The target is Enhancer of rudimentary homolog, from Galdieria.

Target sequence: MGFSPVLVLVQWNRNKSSKTFYEYPSLEEALQGLCSWYENQLRQVQPHLVRIRYEANDLLHFLQQLTQLECLLYDSREGKYIPYGKEWIKQRMLGFLTRKANMK

Starting antibody Fv, numbered sequentially along each chain: VH: EVQLQQSGVELVRAGSSVKMSCKASGYTFTEYAMNWVKQRPGQGLEWIGYNYLEEGQTTYNEKFKGKTTLTVDKSSNTAYMQLRSLTSEDSAVYFCARDLRKYTMLRLGYWGQGTTLTVSS VL: DIQMTQIPSSLSASLGDRVSISCRASQDVGFARNWYQQKPDGTIKLLIYFIRFLHSGVPSRFSGSGSGTDYSLTISNLEQEDIATYFCQQLSNGQYTFGGGTKLEIK

In silico complex, binder last:
């Protein structure tokens, strides 16, 4: 049992009812979760394709344009979540995508 | 540079068929989807379908499925659209348009000049 | 099928104006919304894809916004070269539907 180490706060569009949060056991899983969400949206555009492919820059631009996006990391010493904004998330995402490409 | 050169004006009789072409240059033809779009006079745009050779796929707007056949000739980098059983409602300008990226998401970034089809009775 | 209603169908404005064109889908279509410009000579180009991303070479006075069923294109500081017909497009669920178009004229 324990705290989710990572929360992702997101507002997907200008409609305030699109505001929500997700819990993840790690930053890496949070980053993968954002990728999976984006990929699912692309799949709706192209239900005819078996594989969905995209450029990293398209994903990063998509994240920048979200109405709200914050990553909260639990700091056990402070007993609270520390928020990180879009620029921090984009830099971590780029690193994550680069590592995934190199593992192939 | 990407260029899409479409075949010339077509004047044809109702009931016949027509086949128009779109010759591509400036990129690797087989890696990008080639789309076709219809525009009737004074009206909007209608997406017809695409060929996407990289995925071995031809996809049609259901409205056009019995009316059109989309094919490609890889050796000449040319896409073709055939329209059959022509009626006056087929009179329009037809555009070919290439997807912006290899990963086709219908962002039609490059357009041909259009082919005007007039169907006479 | 998803219906697209584009408003207004025509629009007259002065140089330097800010204008906005609306596009409404009959149901929520997500983020995959594009805008195209057709010049009076018939040539068509992509302006904006996926709500708000400017295509290469498009001036920054063009912008897109929206969510749910409602999307808009805004042109700030209107210029003579912006005389054109503008079309929205939605891409949800493999249905690639265009709006009816908005003809923009400069008075």
């Amino acid at each position: 049992m324990g705290f989710s180490p990572v929360l992702v706060l997101v507002q997907w569009n200008r409609n305030k009812s699109s505001k929500t949060f997700y819990e993840y056991p790690s930053l890496e899983e949070a980053l993968q979760g954002l990728c999976s969400w984006y990929e699912n949206q692309l799949r709706q555009v192209q239900p005819h394709l078996v594989r969905i492919r995209y450029e990293a820059n398209d994903l990063l631009h998509f994240l920048q344009q979200l109405t709200q996006l914050e990553c909260l990391l639990y700091d056990s010493r402070e007993g609270k979540y520390i928020p990180y904004g879009k620029e921090w998330i984009k830099q971590r995402m780029l690193g994550f995508l680069t590592r995934k490409a190199n593992m192939k | 540079e990407v260029q899409l050169q479409q075949s010339g004006v077509e004047l044809v009789r109702a009931g016949s068929s027509v086949k128009m072409s779109c010759k591509a240059s400036g990129y690797t033809f087989t890696e990008y989807a080639m789309n076709w779009v219809k525009q009737r006079p004074g009206q909007g745009l209608e997406w017809i379908g695409y060929n996407y050779l990289e995925e071995g796929q031809t996809t049609y707007n259901e409205k056009f499925k019995g009316k059109t056949t989309l094919t490609v000739d890889k050796s000449s980098n040319t896409a073709y659209m055939q329209l059959r059983s022509l009626t006056s409602e087929d009179s329009a300008v037809y555009f070919c348009a290439r997807d912006l990226r290899k990963y086709t998401m219908l962002r039609l970034g490059y357009w041909g000049q259009g082919t005007t089809l007039t169907v006479s009775s | 099928d998803i219906q697209m209603t584009q408003i207004p169908s025509s629009l007259s404005a002065s140089l330097g104006d800010r204008v906005s064109i609306s596009c409404r889908a009959s149901q929520d279509v997500g983020f995959a919304r594009n805008w195209y410009q057709q010049k009076p000579d018939g040539t068509i180009k992509l302006l904006i894809y996926f709500i708000r991303f400017l295509h290469s070479g498009v001036p920054s006075r063009f912008s897109g916004s929206g969510s749910g069923t409602d999307y808009s294109l805004t042109i700030s500081n209107l210029e003579q070269e912006d005389i054109a017909t503008y079309f929205c497009q939605q891409l949800s669920n493999g249905q690639y539907t265009f709006g009816g178009g908005t003809k923009l004229e400069i008075k």

All structures and binding outcomes here are computed predictions, and none has been measured.

Q: In the light chain, F31 (CDR-L1) packs against target Y38, Q41 and F62, and L91 (CDR-L3) against target V45. If we swap in F31→L + L91→G, is the predicted hold any different?

A: Yes, it loosens, so the starting design remains the incumbent. L31 reaches the same helical patch, but G91 only grazes V45, and heavy-chain Y50 loses target Q46. Removing a side chain probably leaves a gap, though either substitution could be responsible.

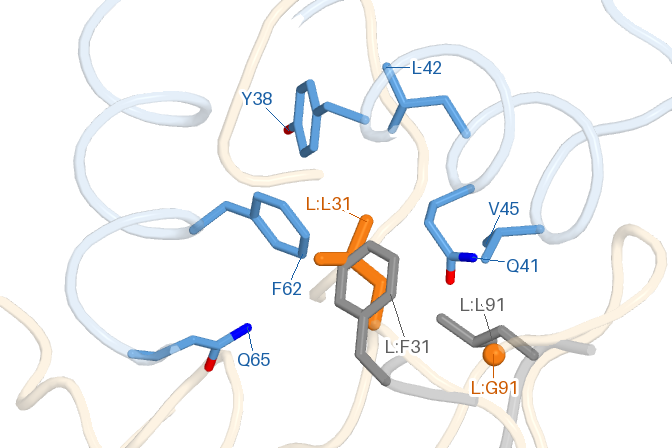
Light-chain F31→L + L91→G near target Y38, V45 and F62, with old side chains gray, new ones orange and target residues blue. Throughout, dashed lines are the polar contacts of just the one model drawn; the text follows the consensus of the predictions, so the two can differ.

Q: Heavy-chain M105 (CDR-H3) nestles among target L42, V45, Q46 and I52, while light-chain F53 (CDR-L2) rests on target H61 and Q65. Does M105→R + F53→Y retain, exceed or fall short of the incumbent's predicted binding?

A: It falls far short, and the model cannot place the antibody reliably. A charged arginine may suit those largely greasy surroundings poorly, but there are no trustworthy contacts to check.

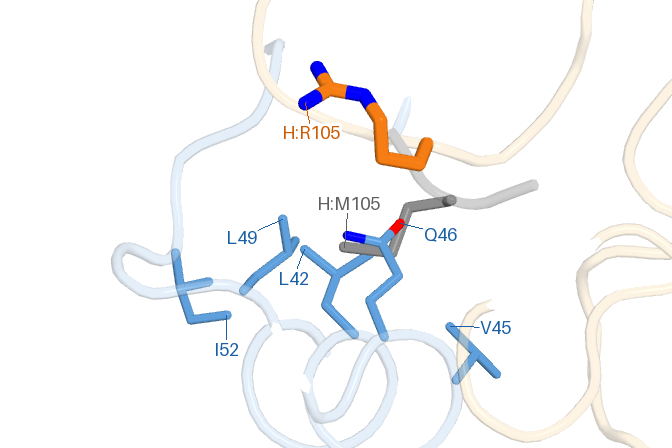
Heavy-chain M105→R beside target L42, V45, Q46 and I52.

Q: Light-chain F31 lies on target Y38, Q41 and F62, and light-chain F53 on target H61 and Q65. Does F31→Y + F53→W weaken or strengthen the modelled grip?

A: It weakens it greatly, leaving the pose uncertain. Both substitutions enlarge an aromatic side chain, so crowding is a plausible cause.

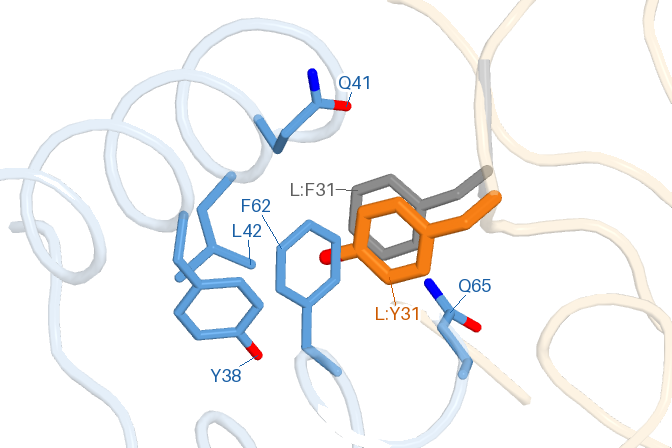
Light-chain F31→Y beside target Y38, Q41 and F62.

Q: Heavy-chain L106 (CDR-H3) just brushes target Q46, and light-chain F31 covers the patch around target F62. What does L106→H + F31→Y do to predicted binding?

A: It weakens sharply, with no dependable pose. Both designs containing Y31 fare badly, hinting that its hydroxyl is unwelcome, although each also carries another substitution.

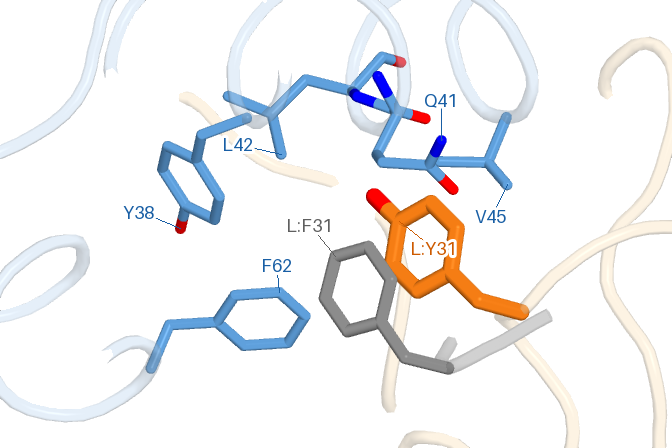
Light-chain F31→Y among target Y38, Q41, L42 and F62.

Q: Heavy-chain Y50 (CDR-H2) packs on and hydrogen-bonds to target Q46. Light-chain Y96 (CDR-L3) packs on target V45 and bonds to its backbone. With Y50→K + Y96→I, does the modelled hold change?

A: Yes, it is far weaker, and no convincing arrangement emerges. Each tyrosine offers a ring for packing and a hydroxyl for bonding, and losing both may leave this stretch of the target unsupported.

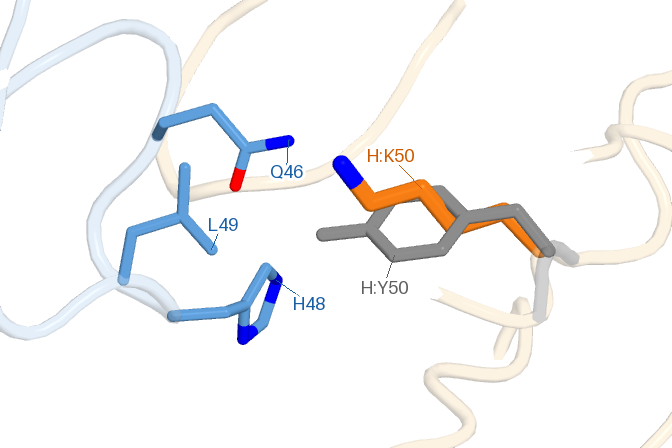
Heavy-chain Y50→K, overlaid on the incumbent's pose, near target Q46, H48 and L49.

Q: In CDR-L2, light-chain R52 packs on target Q65 and bonds to its backbone, while neighboring F53 leans on target H61 and Q65. How does R52→K + F53→N compare with the incumbent in predicted binding?

A: It exceeds it and becomes the new incumbent. K52 keeps the packing on Q65 without the bond, and N53 both packs on H61 and hydrogen-bonds to it. This polar helix face may prefer a small bonding partner to a ring, which would fit the earlier results with Y53 and W53.

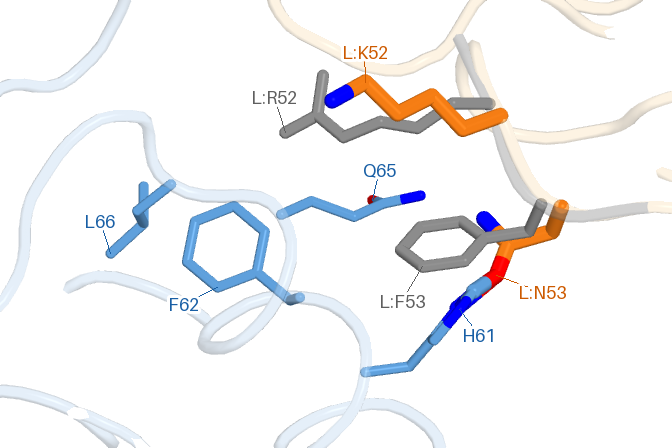
Light-chain R52→K + F53→N beside target H61 and Q65.

Q: Heavy-chain E54 (CDR-H2) scarcely reaches target R53, and heavy-chain M105 sits against target L42, V45, Q46 and I52. Is E54→L + M105→P expected to weaken or strengthen the grip?

A: It strengthens the predicted grip, and both substitutions carry forward. L54 packs on R53, while P105 gives up methionine's packing and makes a backbone hydrogen bond to Q46. The pose shifts: heavy-chain K102 engages target E55, and contacts with target H48 disappear. Proline may stiffen the loop in a useful shape, though leucine could equally drive the gain.

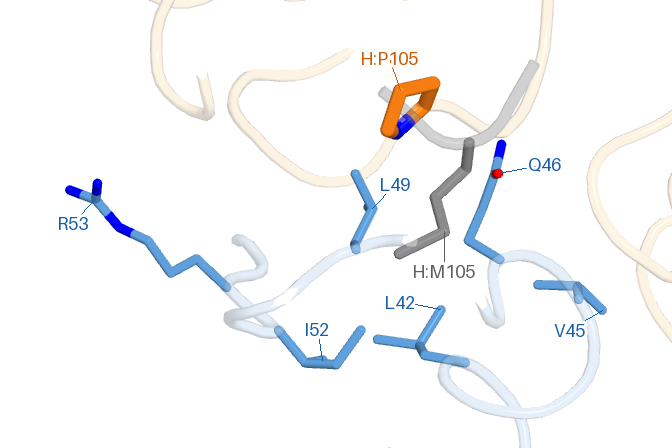
Heavy-chain M105→P near target L42, V45, Q46 and I52.

Q: Heavy-chain K102 (CDR-H3) packs on target E55 and shares a backbone hydrogen bond with it, while light-chain A32 (CDR-L1) hardly meets target V45. What does K102→R + A32→V do to modelled binding?

A: It strengthens it, making this design the incumbent. R102 keeps lysine's contacts and adds a salt bridge to E55, and V32 packs on V45. Arginine's broad charged tip and valine's extra methyl groups may each close a small gap.

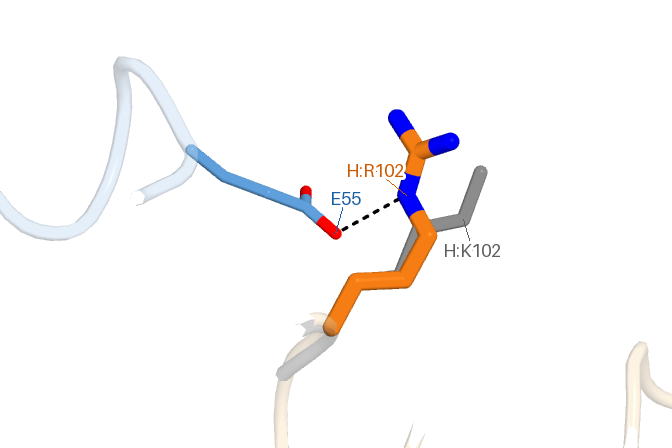
Heavy-chain K102→R beside target E55.

Q: Neither heavy-chain G56 (CDR-H2) nor light-chain R33 (CDR-L1) makes lasting contact with the target. If we swap in G56→D + R33→L, does the predicted hold differ?

A: Not really, and the incumbent stays. The new residues also stay clear of the target, which probably explains why these changes in charge matter so little.

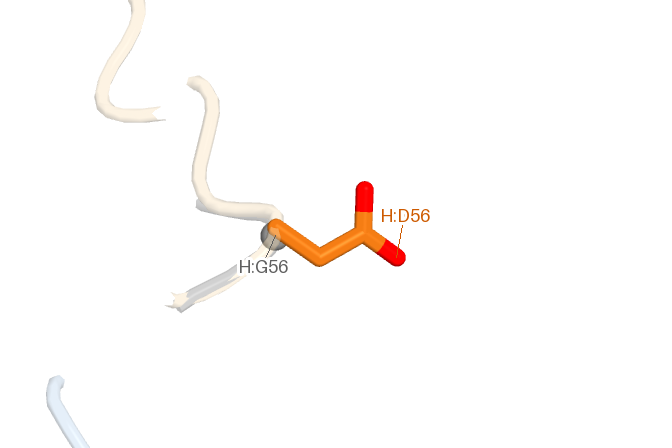
Heavy-chain G56→D, with no target residue near enough to draw.

Q: Light-chain F31 packs on target Y38, Q41 and F62, and light-chain F50 (CDR-L2) now lies against target D58 and H61. Does F31→N + F50→N match, exceed or fall short of the incumbent's computed binding?

A: It falls short. N31 only skims Q41, and N50 has no stable partner. Asparagine seems too small and polar to replace the broad packing surface of these rings.

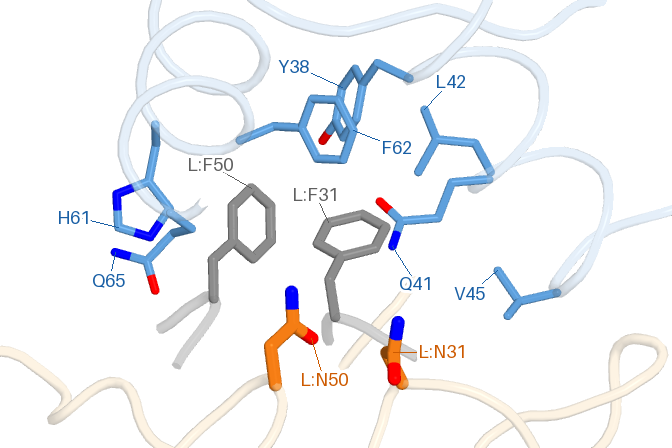
Light-chain F31→N + F50→N near target Y38, Q41, H61 and F62.

Q: Heavy-chain Y52 (CDR-H2) rests on target L49, and heavy-chain Y103 (CDR-H3) spans the target loop residues R53, Y54 and E55. Does Y52→M + Y103→Q weaken or strengthen the predicted grip?

A: It weakens it. M52 still packs on L49, but Q103 keeps only R53, and heavy-chain R102 loses its backbone bond to target E55. Reduced coverage of that loop is a likely contributor.

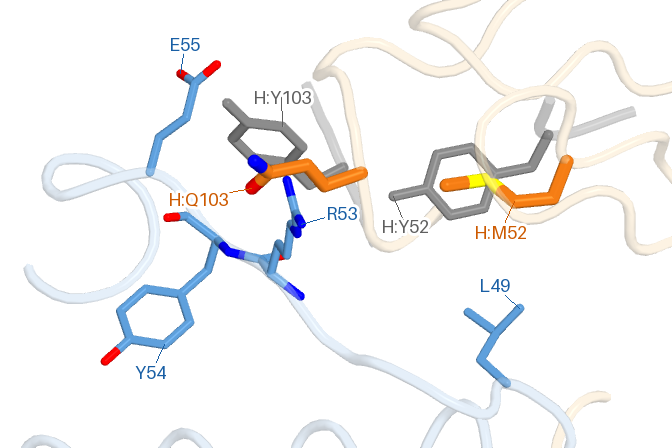
Heavy-chain Y52→M + Y103→Q beside target L49, R53, Y54 and E55.

Q: Light-chain I51 (CDR-L2) grazes target Q65, while light-chain N53 packs on target H61 and now bonds to its backbone. What does I51→T + N53→D do to predicted binding?

A: Nothing notable, so the incumbent is kept. T51 makes no regular contact, while D53 hydrogen-bonds to H61 and packs on both H61 and Q65. A small polar side chain seems sufficient at 53, whether neutral or acidic.

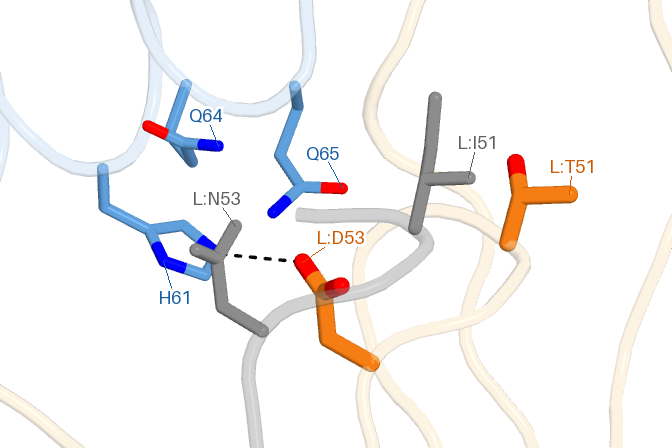
Light-chain I51→T + N53→D near target H61, Q64 and Q65.

Q: In CDR-H3, heavy-chain R102 holds target E55 through packing, a backbone bond and a salt bridge, and heavy-chain R107 forms a salt bridge with target D58. With R102→T + R107→Y, is the modelled hold any different?

A: Yes, it is much weaker. T102 loses touch with the target, and Y107 offers D58 only a hydrogen bond. This acidic patch probably needs long, positive partners, and a new salt bridge from heavy-chain R101 to target E55 does not make up the loss.

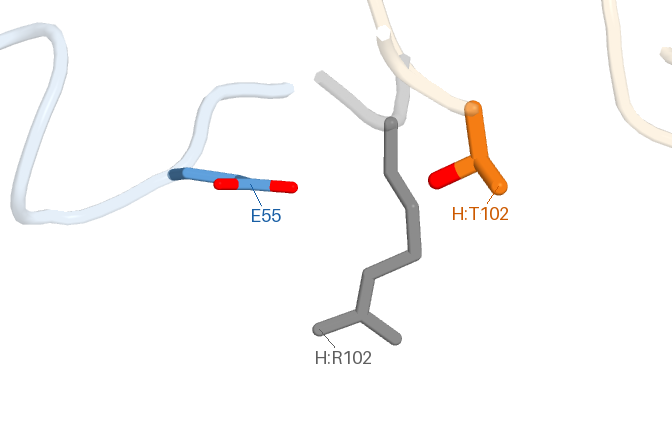
Heavy-chain R102→T beside target E55.

Q: Heavy-chain Y103 covers target R53, Y54 and E55, while light-chain G94 (CDR-L3) bonds backbone to backbone with target V45. Where does Y103→N + G94→A stand against the incumbent in predicted binding?

A: It falls short. Both new residues keep their predecessors' partners, so the direct contacts do not explain the drop. Heavy-chain R101 trades its salt bridge to target D58 for one to target E55 and loses its packing, which may reflect a subtler rearrangement.

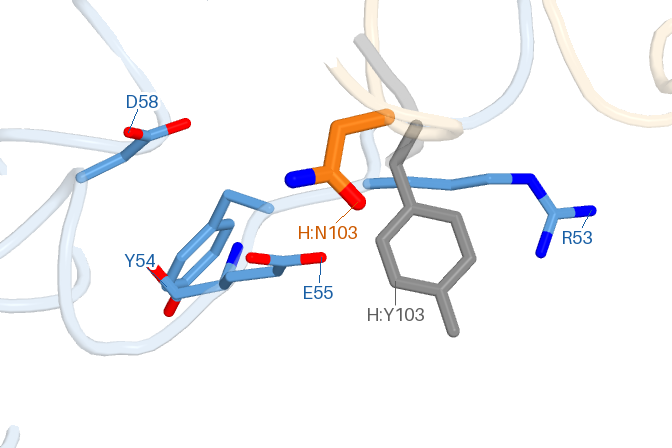
Heavy-chain Y103→N near target R53, Y54, E55 and D58.

Q: Heavy-chain R101 (CDR-H3) packs on target E55 and D58, with a salt bridge to the latter. Light-chain K52 bonds to the backbone of target Q64, packs on target Q65 and lies near the like-charged target K86. Does R101→S + K52→R weaken or strengthen the computed grip?

A: Neither, and the incumbent stands. S101 hydrogen-bonds to D58, and R52 packs on Q65 and bonds to its backbone. The arginine at 101 may be dispensable while heavy-chain R102 and R107 remain, although the two substitutions could also offset each other.

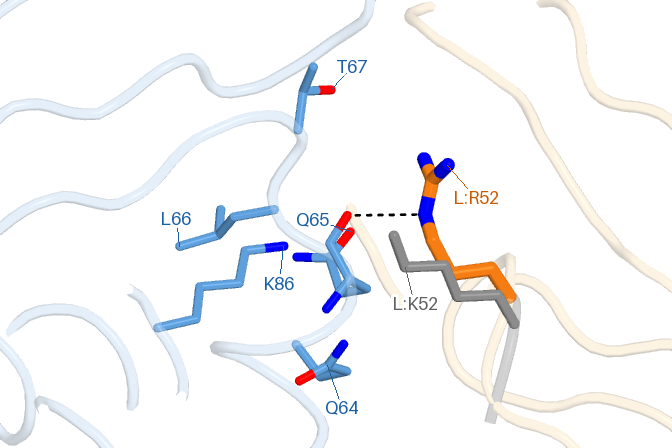
Light-chain K52→R near target Q64, Q65 and K86.

Q: Heavy-chain Y103 lies along target R53, Y54 and E55, and light-chain L91 packs on target V45 and Q46. What does Y103→F + L91→F do to predicted binding?

A: It weakens it severely. F103 keeps the same partners, but F91 touches only V45, and heavy-chain Y50 loses target Q46, as it does in the G91 design. Position 91 may need a side chain close to leucine in size, though the missing hydroxyl at 103 could matter too.

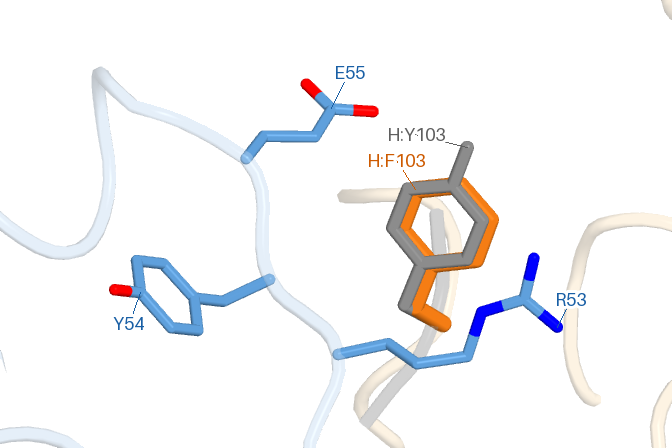
Heavy-chain Y103→F beside target R53, Y54 and E55.

The best design overall carries heavy-chain E54→L + K102→R + M105→P and light-chain A32→V + R52→K + F53→N. It has a confidently modelled interface and is predicted to bind far better than the start.

Final sequence: VH: EVQLQQSGVELVRAGSSVKMSCKASGYTFTEYAMNWVKQRPGQGLEWIGYNYLLEGQTTYNEKFKGKTTLTVDKSSNTAYMQLRSLTSEDSAVYFCARDLRRYTPLRLGYWGQGTTLTVSS VL: DIQMTQIPSSLSASLGDRVSISCRASQDVGFVRNWYQQKPDGTIKLLIYFIKNLHSGVPSRFSGSGSGTDYSLTISNLEQEDIATYFCQQLSNGQYTFGGGTKLEIK

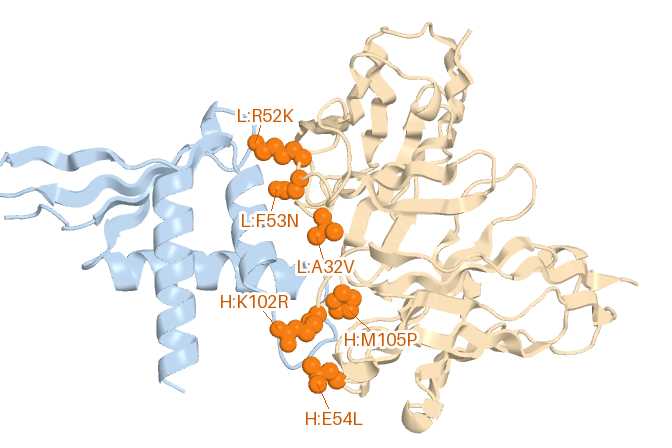
The whole final complex, with the target pale blue, the binder pale orange and side chains that differ from the start shown as orange spheres.

So what does this target want? Every substitution comes paired with another, so individual preferences are inferences. On the helical patch around target Y38, V45 and F62, the predictions favor closely fitted hydrophobic side chains: light-chain F31, V32 and L91. Next door, target Q46 takes hydrogen bonds from heavy-chain Y50 and the backbone of P105.

Along the target loop from R53 to E55, they favor packing by heavy-chain L54 and Y103. Acidic target E55 and D58 suit positive partners at heavy-chain 102 and 107, with more freedom at 101. Target H61 pairs well with light-chain F50 and a small polar residue at light-chain 53, while lysine or arginine serves at light-chain 52.

The predictions argue against larger rings at light-chain 53, arginine at heavy-chain 105, and replacing light-chain F31, light-chain L91 or heavy-chain Y103 with the alternatives tried. They also disfavor removing heavy-chain Y50 and light-chain Y96 together, or heavy-chain R102 and R107 together.